Researcher: Which surface of the target does the binder cover?

Modeller: A stretch of strands and connecting loops near the C-terminal end of a carboxypeptidase-like regulatory domain-containing protein from Thiolapillus sp.

Researcher: The target sequence is: YQPSLRSPWLAAAALSPDSTSITGWIKGPAGAPLTANISAAQLEGSTWVTKAQVSSDPQTGYYAFPDLPEGKYRIKFESNNYDIEVWDKGDGATDYSQGKDVVVWKEDYFSQGGINATLMHKDVTSECIAGDDLNLTGFTVGTHDRTTTGMLATSPNAVVPEGAIVKLTAGSGIGFGKPFSVHNTGMLQAIVAPGISCP

The starting 87-residue minibinder is: MKKRRFSGNLTVRQIYIDENGEEKEKEEELTFKSKKPIILIFKFDPENKKPTVKVLDEDGNVLEEKIYDASKGKLIILDGEMDDTED

In silico complex, binder last:
Amino acid sequence: YQPSLRSPWLAAAALSPDSTSITGWIKGPAGAPLTANISAAQLEGSTWVTKAQVSSDPQTGYYAFPDLPEGKYRIKFESNNYDIEVWDKGDGATDYSQGKDVVVWKEDYFSQGGINATLMHKDVTSECIAGDDLNLTGFTVGTHDRTTTGMLATSPNAVVPEGAIVKLTAGSGIGFGKPFSVHNTGMLQAIVAPGISCP
Amino acid sequence: MKKRRFSGNLTVRQIYIDENGEEKEKEEELTFKSKKPIILIFKFDPENKKPTVKVLDEDGNVLEEKIYDASKGKLIILDGEMDDTED
Repeated sequence: YQPSLRSPWLAAAALSPDSTSITGWIKGPAGAPLTANISAAQLEGSTWVTKAQVSSDPQTGYYAFPDLPEGKYRIKFESNNYDIEVWDKGDGATDYSQGKDVVVWKEDYFSQGGINATLMHKDVTSECIAGDDLNLTGFTVGTHDRTTTGMLATSPNAVVPEGAIVKLTAGSGIGFGKPFSVHNTGMLQAIVAPGISCP
Repeated sequence: MKKRRFSGNLTVRQIYIDENGEEKEKEEELTFKSKKPIILIFKFDPENKKPTVKVLDEDGNVLEEKIYDASKGKLIILDGEMDDTED
């Protein structure tokens, strides 16, 4: 093993996070760290093939790909209820072909830092169920308009997150699973009314 | 003879940070009933600058209302339900 001037990033598989090849952070639109799945792909023929996947740290938003082979990669960022992004494009880019190459090359085990993303909320989620109950396991950022002519219930630990707008409408009743929470900037409207119909 | 009733029982807990930086909580129970459909609204209103929990009937009459200090906490609805029944 060489170099006196090496970066703290080492190329040892499973031995040191400092030997990473691509790094960055993921944030939500308010600048808070965001847990996301990050994929790195290479072009094989006419098809982008995913070569590695990692998750960002929920406390810091930081992610790192360990020890990728040399080559050109494109990076995709995904989080539940956020629009997909591809490096170095903003919102609306959903496919590796729209991205920009990130070059990994082996010289003193350099890493490519600053491959960051700020993800934006998906558009409105809307659903109307007739003649059956609606069970919800959680809410994502964005706007939700969920309706049932029957009973509506949430699973335990459901959260109306920051900035989310949630409208729940039920013909028979609404039960909030224990615990259920609404962040300070979240909004919830829950309605129990007879005679609801779905289009 | 048959009547529709609308009712709810909600336990609401606010978790906040006090002036000394200590986490505190405040728990309240909302119990309400109406012969009219009910609407629960939890909303942070920038104009009021406070999280509010309101329970209304369909005519806009306020059955319950709680106003919380947004600067120090978040609102948690811990459990509860709202439903209708026939007598």

Modeller: Every structure and outcome here is computed, a plausible guess rather than a measurement. Each trial makes substitutions in the best binder so far, the baseline, and is compared with it.

Researcher: What happens to binding with leucine in place of Phe6 and serine in place of Ile39?

Modeller: These sit in binder strands 1 and 3, with unknown contacts because the start has no reliable placement. Predicted binding stays put. The variant cannot be placed either, so the start remains the baseline.

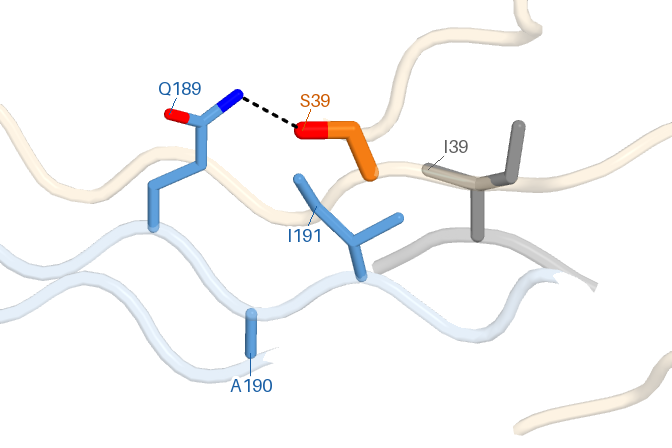
Serine (orange) in place of Ile39 (gray), with target Gln189, Ala190 and Ile191 (blue). Dashes in these pictures mark polar contacts in a single prediction; the discussion ignores those that don't recur across predictions.

Researcher: Do glutamate in place of Ala70 and arginine in place of Leu78 help or harm?

Modeller: They lie in a loop and strand 6, respectively. The pair harms predicted binding, with no dependable pose to explain why.

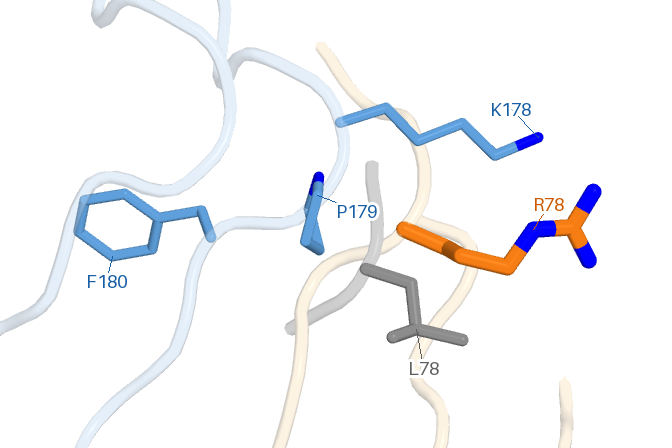
Arginine in place of Leu78, with target Lys178, Pro179 and Phe180.

Researcher: Better, worse or tie: arginine in place of Lys74 and valine in place of Ile77, both in strand 6?

Modeller: Worse, as modelled. Both substitutions are conservative, and the uncertain placement leaves the cause open.

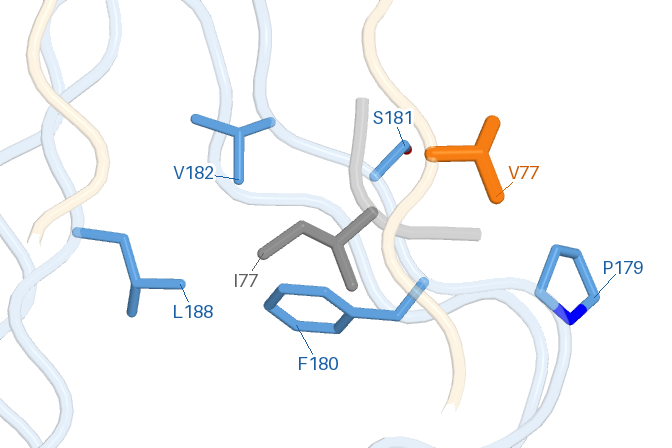
Valine in place of Ile77, with target Pro179, Phe180 and Ser181.

Researcher: With tyrosine in place of Arg4, in strand 1, and alanine in place of Lys74, do we lose affinity?

Modeller: Yes, predicted affinity falls. Both positions lose positive charge, but their partners are unresolved.

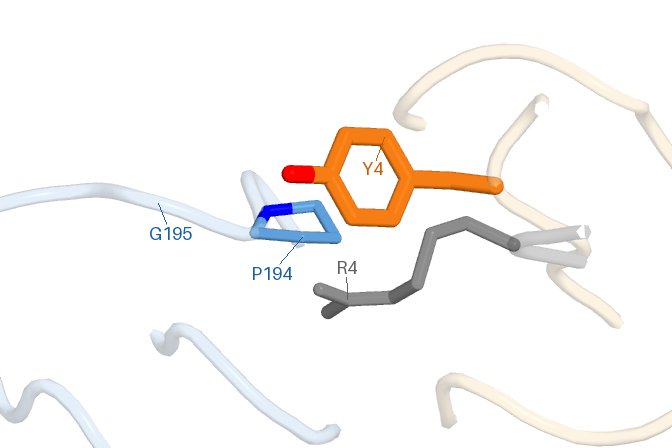
Tyrosine in place of Arg4, old binder overlaid on the new pose, with target Pro194 and Gly195.

Researcher: Would skipping glycine in place of Leu40 plus proline in place of Asp83 mean missing a better binder?

Modeller: They belong to strands 3 and 7. No, expected binding declines. The pose remains uncertain, though glycine and proline often destabilize strands, which may contribute.

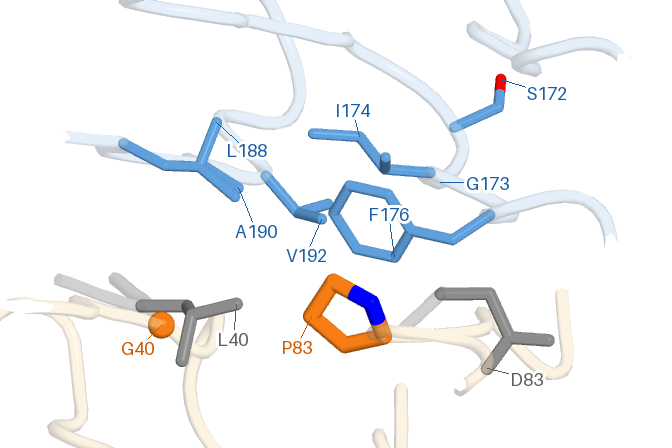
Glycine in place of Leu40 and proline in place of Asp83, with target Ser172, Phe176 and Ala190.

Researcher: Stronger, weaker or no change: alanine in place of Ile39, again with proline in place of Asp83?

Modeller: No real change is predicted, and no clear pose emerges. Proline seems tolerable here, which points toward Gly40 in the previous loss.

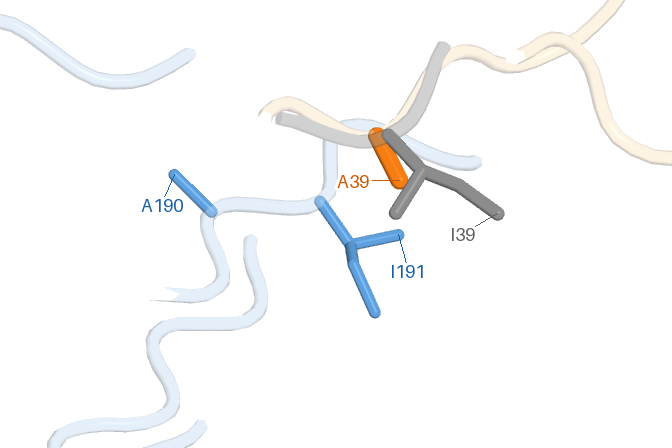
Alanine in place of Ile39, old binder overlaid on the new pose, with target Ala190 and Ile191.

Researcher: What happens with histidine in place of Leu40 alone?

Modeller: Predicted binding goes down. Contacts are still unresolved, but this position may prefer an aliphatic side chain to a polar ring.

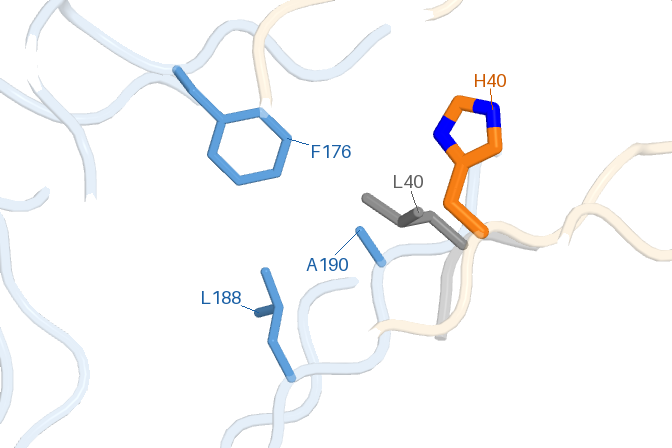
Histidine in place of Leu40, with target Phe176, Leu188 and Ala190.

Researcher: Does tyrosine in place of Phe42, in strand 3, help or harm?

Modeller: It helps predicted binding and becomes the baseline. The binder now has a credible pose, with Tyr42 against target Val182, Asn184, Gly186 and Leu188, pairing backbones with Leu188. The added hydroxyl hydrogen-bonds to the target's Asn184 backbone, which may help settle the binder.

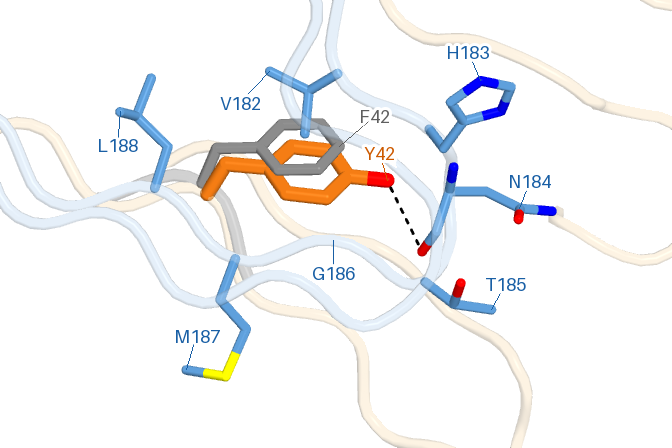
Tyrosine in place of Phe42, with target Val182, Asn184, Gly186 and Leu188.

Researcher: How would you tag arginine in place of Leu75 with leucine in place of Asp84?

Modeller: Leu75, in strand 6, rests on target Ser181; Asp84, in strand 7, touches target Ser172 and pairs with its backbone. Far better, by prediction, and both carry forward. Leu84 keeps those contacts, while Arg75 only grazes the target. Binder Ile76 and Leu78 gain packing against target Val182 and Phe176, respectively, though binder Leu40 leaves Phe176 and binder Asp79 loses a hydrogen bond to target Phe180. Strand 6 may sit better, but neither substitution earns separate credit.

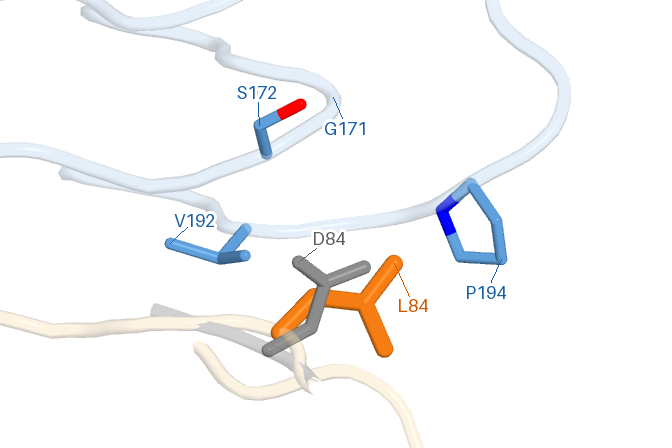
Leucine in place of Asp84, old binder overlaid on the new pose, with target Ser172 and Val192.

Researcher: Do we lose affinity with aspartate in place of Phe6 and isoleucine in place of Asp79?

Modeller: Phe6 lies against target Val192 and Pro194, and Asp79 against target Lys178. Yes, predicted affinity falls sharply, and the pose becomes unreliable. Putting charge on a hydrophobic patch could be responsible, as could removing an acid beside lysine.

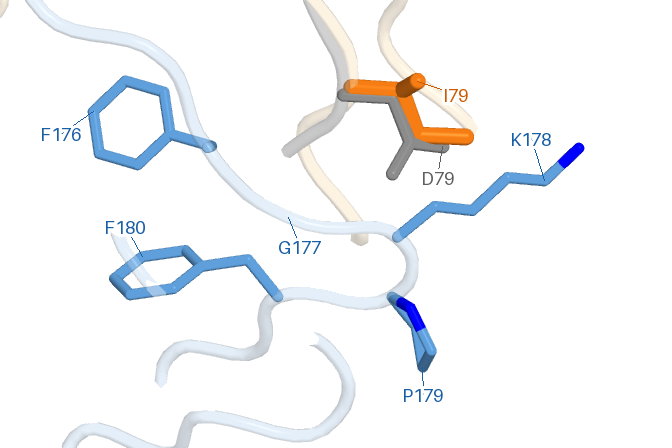
Isoleucine in place of Asp79, with target Lys178, Pro179 and Phe180.

Researcher: Would omitting tyrosine in place of Leu40 plus valine in place of Lys43 cost us a better binder?

Modeller: Leu40 pairs backbones with target Ala190, and Lys43 leans on target Met187. No, modelled binding declines steeply. Tyr40 loses the pairing, Val43 has no stable partner, and binder Tyr42 loses its bond to target Asn184. The bulky ring may push strand 3 away.

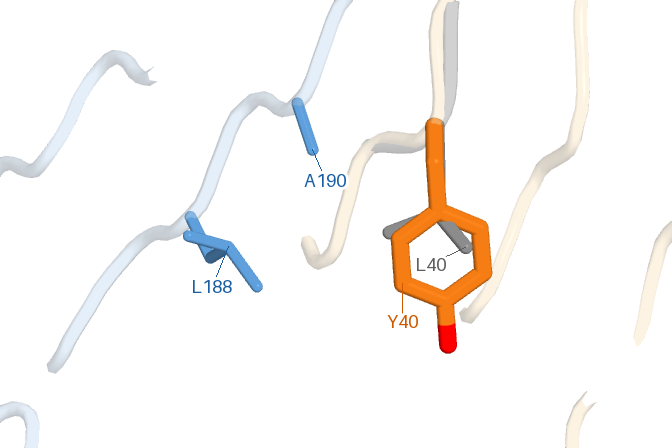
Tyrosine in place of Leu40, with target Leu188 and Ala190.

Researcher: Where would you sort proline in place of Leu10 with valine in place of Leu78?

Modeller: Both leucines touch target Phe176, and Leu78 also packs and pairs backbones with target Phe180. A much weaker binder is predicted, with no trustworthy pose. Proline may disrupt strand 1, and the shorter valine may cover those rings poorly.

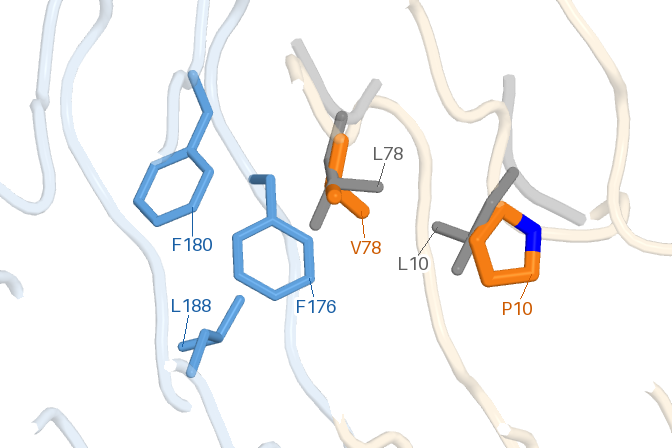
Valine in place of Leu78 and proline in place of Leu10, with target Phe176, Phe180 and Leu188.

Researcher: What does glutamate in place of Phe44 do to binding?

Modeller: Phe44, in strand 3, only brushes target Asn184. Predicted binding stays about level, and the baseline stands. Glu44 finds no lasting contact, and binder Tyr42 loses its bond to target Asn184 and its contact with Gly186, suggesting these are dispensable here.

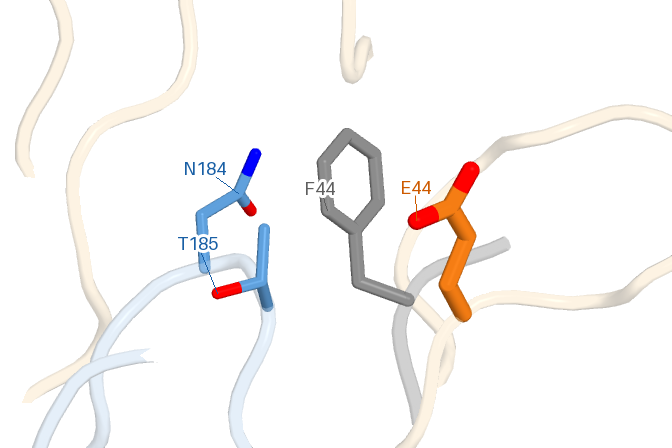
Glutamate in place of Phe44, with target Asn184 and Thr185.

Researcher: Plainly, do glutamine in place of Leu40 and threonine in place of Phe44 help or harm?

Modeller: Leu40 has its backbone bond to target Ala190, Phe44 its faint contact. They harm predicted binding greatly. Gln40 loses that bond, Thr44 holds nothing steadily, and target Val192 switches backbone partners from binder Ile38 to Pro37. Since position 44 tolerates glutamate, polar Gln40 is the likelier cause.

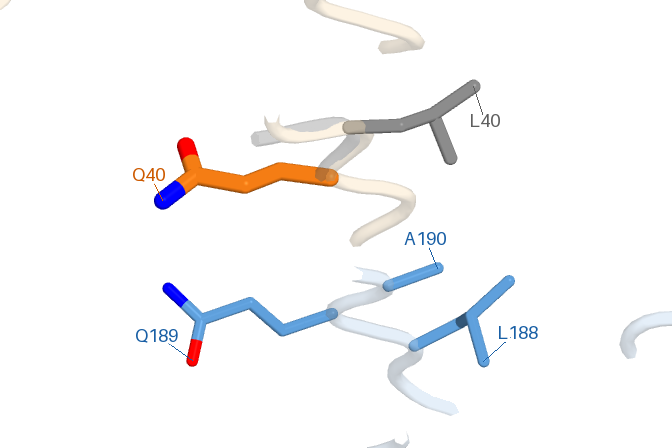
Glutamine in place of Leu40, with target Leu188, Gln189 and Ala190.

Researcher: Better, worse or tie: isoleucine in place of Tyr42 and glutamate in place of Ile77?

Modeller: Tyr42 touches target Val182 and Gly186 and bonds to the backbones of Asn184 and Leu188; Ile77 rests on target Pro179. Better, as computed, making this the baseline. Ile42 gives up the hydroxyl bond but keeps the backbone pairing and packs against target Val182 and Leu188, while Glu77 stays on Pro179. Binder Leu40 regains target Phe176 and binder Phe44 meets target His183, although binder Arg13 nears the like charge of target Lys178. Closer hydrophobic packing may explain the gain, but the substitutions' effects cannot be separated.

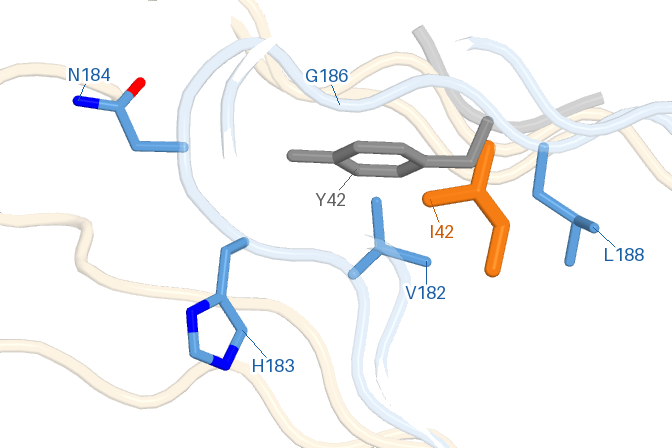
Isoleucine in place of Tyr42, with target Val182, Asn184 and Leu188.

Researcher: Is affinity lost with glycine in place of Leu40 and phenylalanine in place of Glu77?

Modeller: Leu40 now packs against target Phe176 and Ala190, and Glu77 against target Pro179. Yes, expected affinity falls. Gly40 keeps only the backbone bond, Phe77 shifts to target Ser181, and binder Phe44 loses target His183 and Gly186. The missing leucine side chain plausibly contributes.

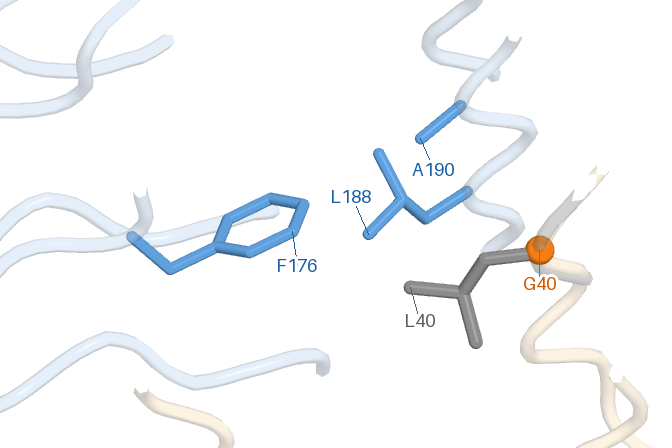
Glycine in place of Leu40, with target Phe176, Leu188 and Ala190.

Researcher: Would passing over isoleucine in place of Asp83 mean missing a better binder?

Modeller: Asp83 skims target Met151, Ser172, Gly173 and Val192. No, it is predicted to bind about the same, so aspartate stays. Ile83 also makes only glancing contact, suggesting this side chain matters little.

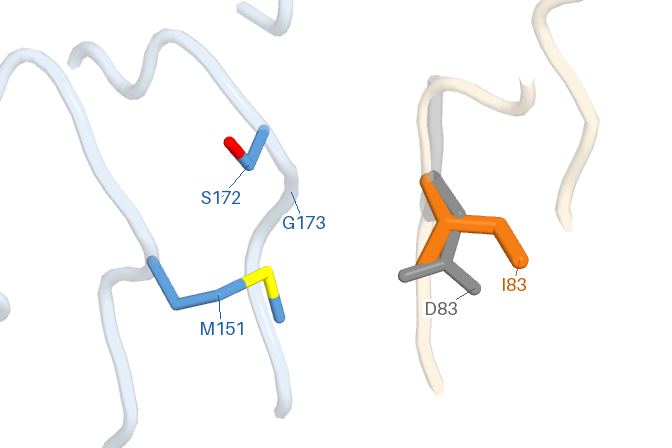
Isoleucine in place of Asp83, with target Met151, Ser172 and Gly173.

Researcher: Stronger, weaker or unchanged: histidine in place of Ile38 and phenylalanine in place of Glu81?

Modeller: Ile38, in strand 3, pairs backbones with target Val192; Glu81, in strand 7, hardly reaches target Ile174 and Gly175. Weaker, by prediction. His38 loses the pairing, Phe81 remains marginal, and binder Met82 moves from target Ile174 to Phe176. Either substitution may unsettle its strand.

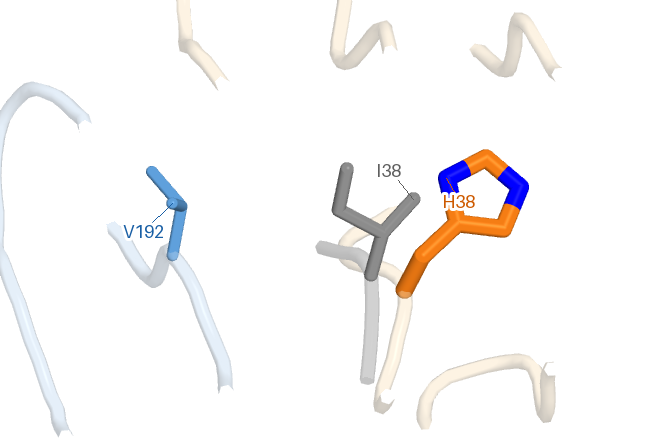
Histidine in place of Ile38, with target Val192.

Researcher: Which design is best overall?

Modeller: The one carrying Ile42, Arg75, Glu77 and Leu84. It has a confidently modelled interface and is predicted to bind far better than the start.

Its sequence is: MKKRRFSGNLTVRQIYIDENGEEKEKEEELTFKSKKPIILIIKFDPENKKPTVKVLDEDGNVLEEKIYDASKGKRIELDGEMDLTED

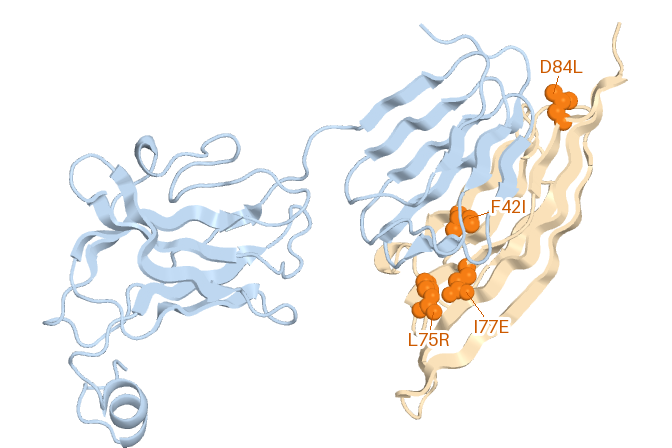
The final complex, target pale blue and binder pale orange, with side chains that differ from the start as orange spheres.

Researcher: What does this target want from a binder?

Modeller: The predictions favor backbone pairing around a hydrophobic center. Binder Ile38, Leu40 and Ile42 pair with target Val192, Ala190 and Leu188; binder Ile76 and Leu78 with target Val182 and Phe180; and binder Met82 and Leu84 with target Ile174 and Ser172.

They favor leucines at binder positions 10, 40 and 78 around target Phe176, and a hydrophobic residue such as Phe6 over target Val192 and Pro194, though most of that evidence comes from paired substitutions. At position 42, tyrosine outranks phenylalanine, and isoleucine together with Glu77 does better still. Arg75 and Leu84 are likewise favored as a pair, while positions 44 and 83 appear tolerant.

They argue against glycine, polar or aromatic residues at position 40 and, less certainly, against charge at 6 or 78, proline at 10, valine at 78 and histidine at 38.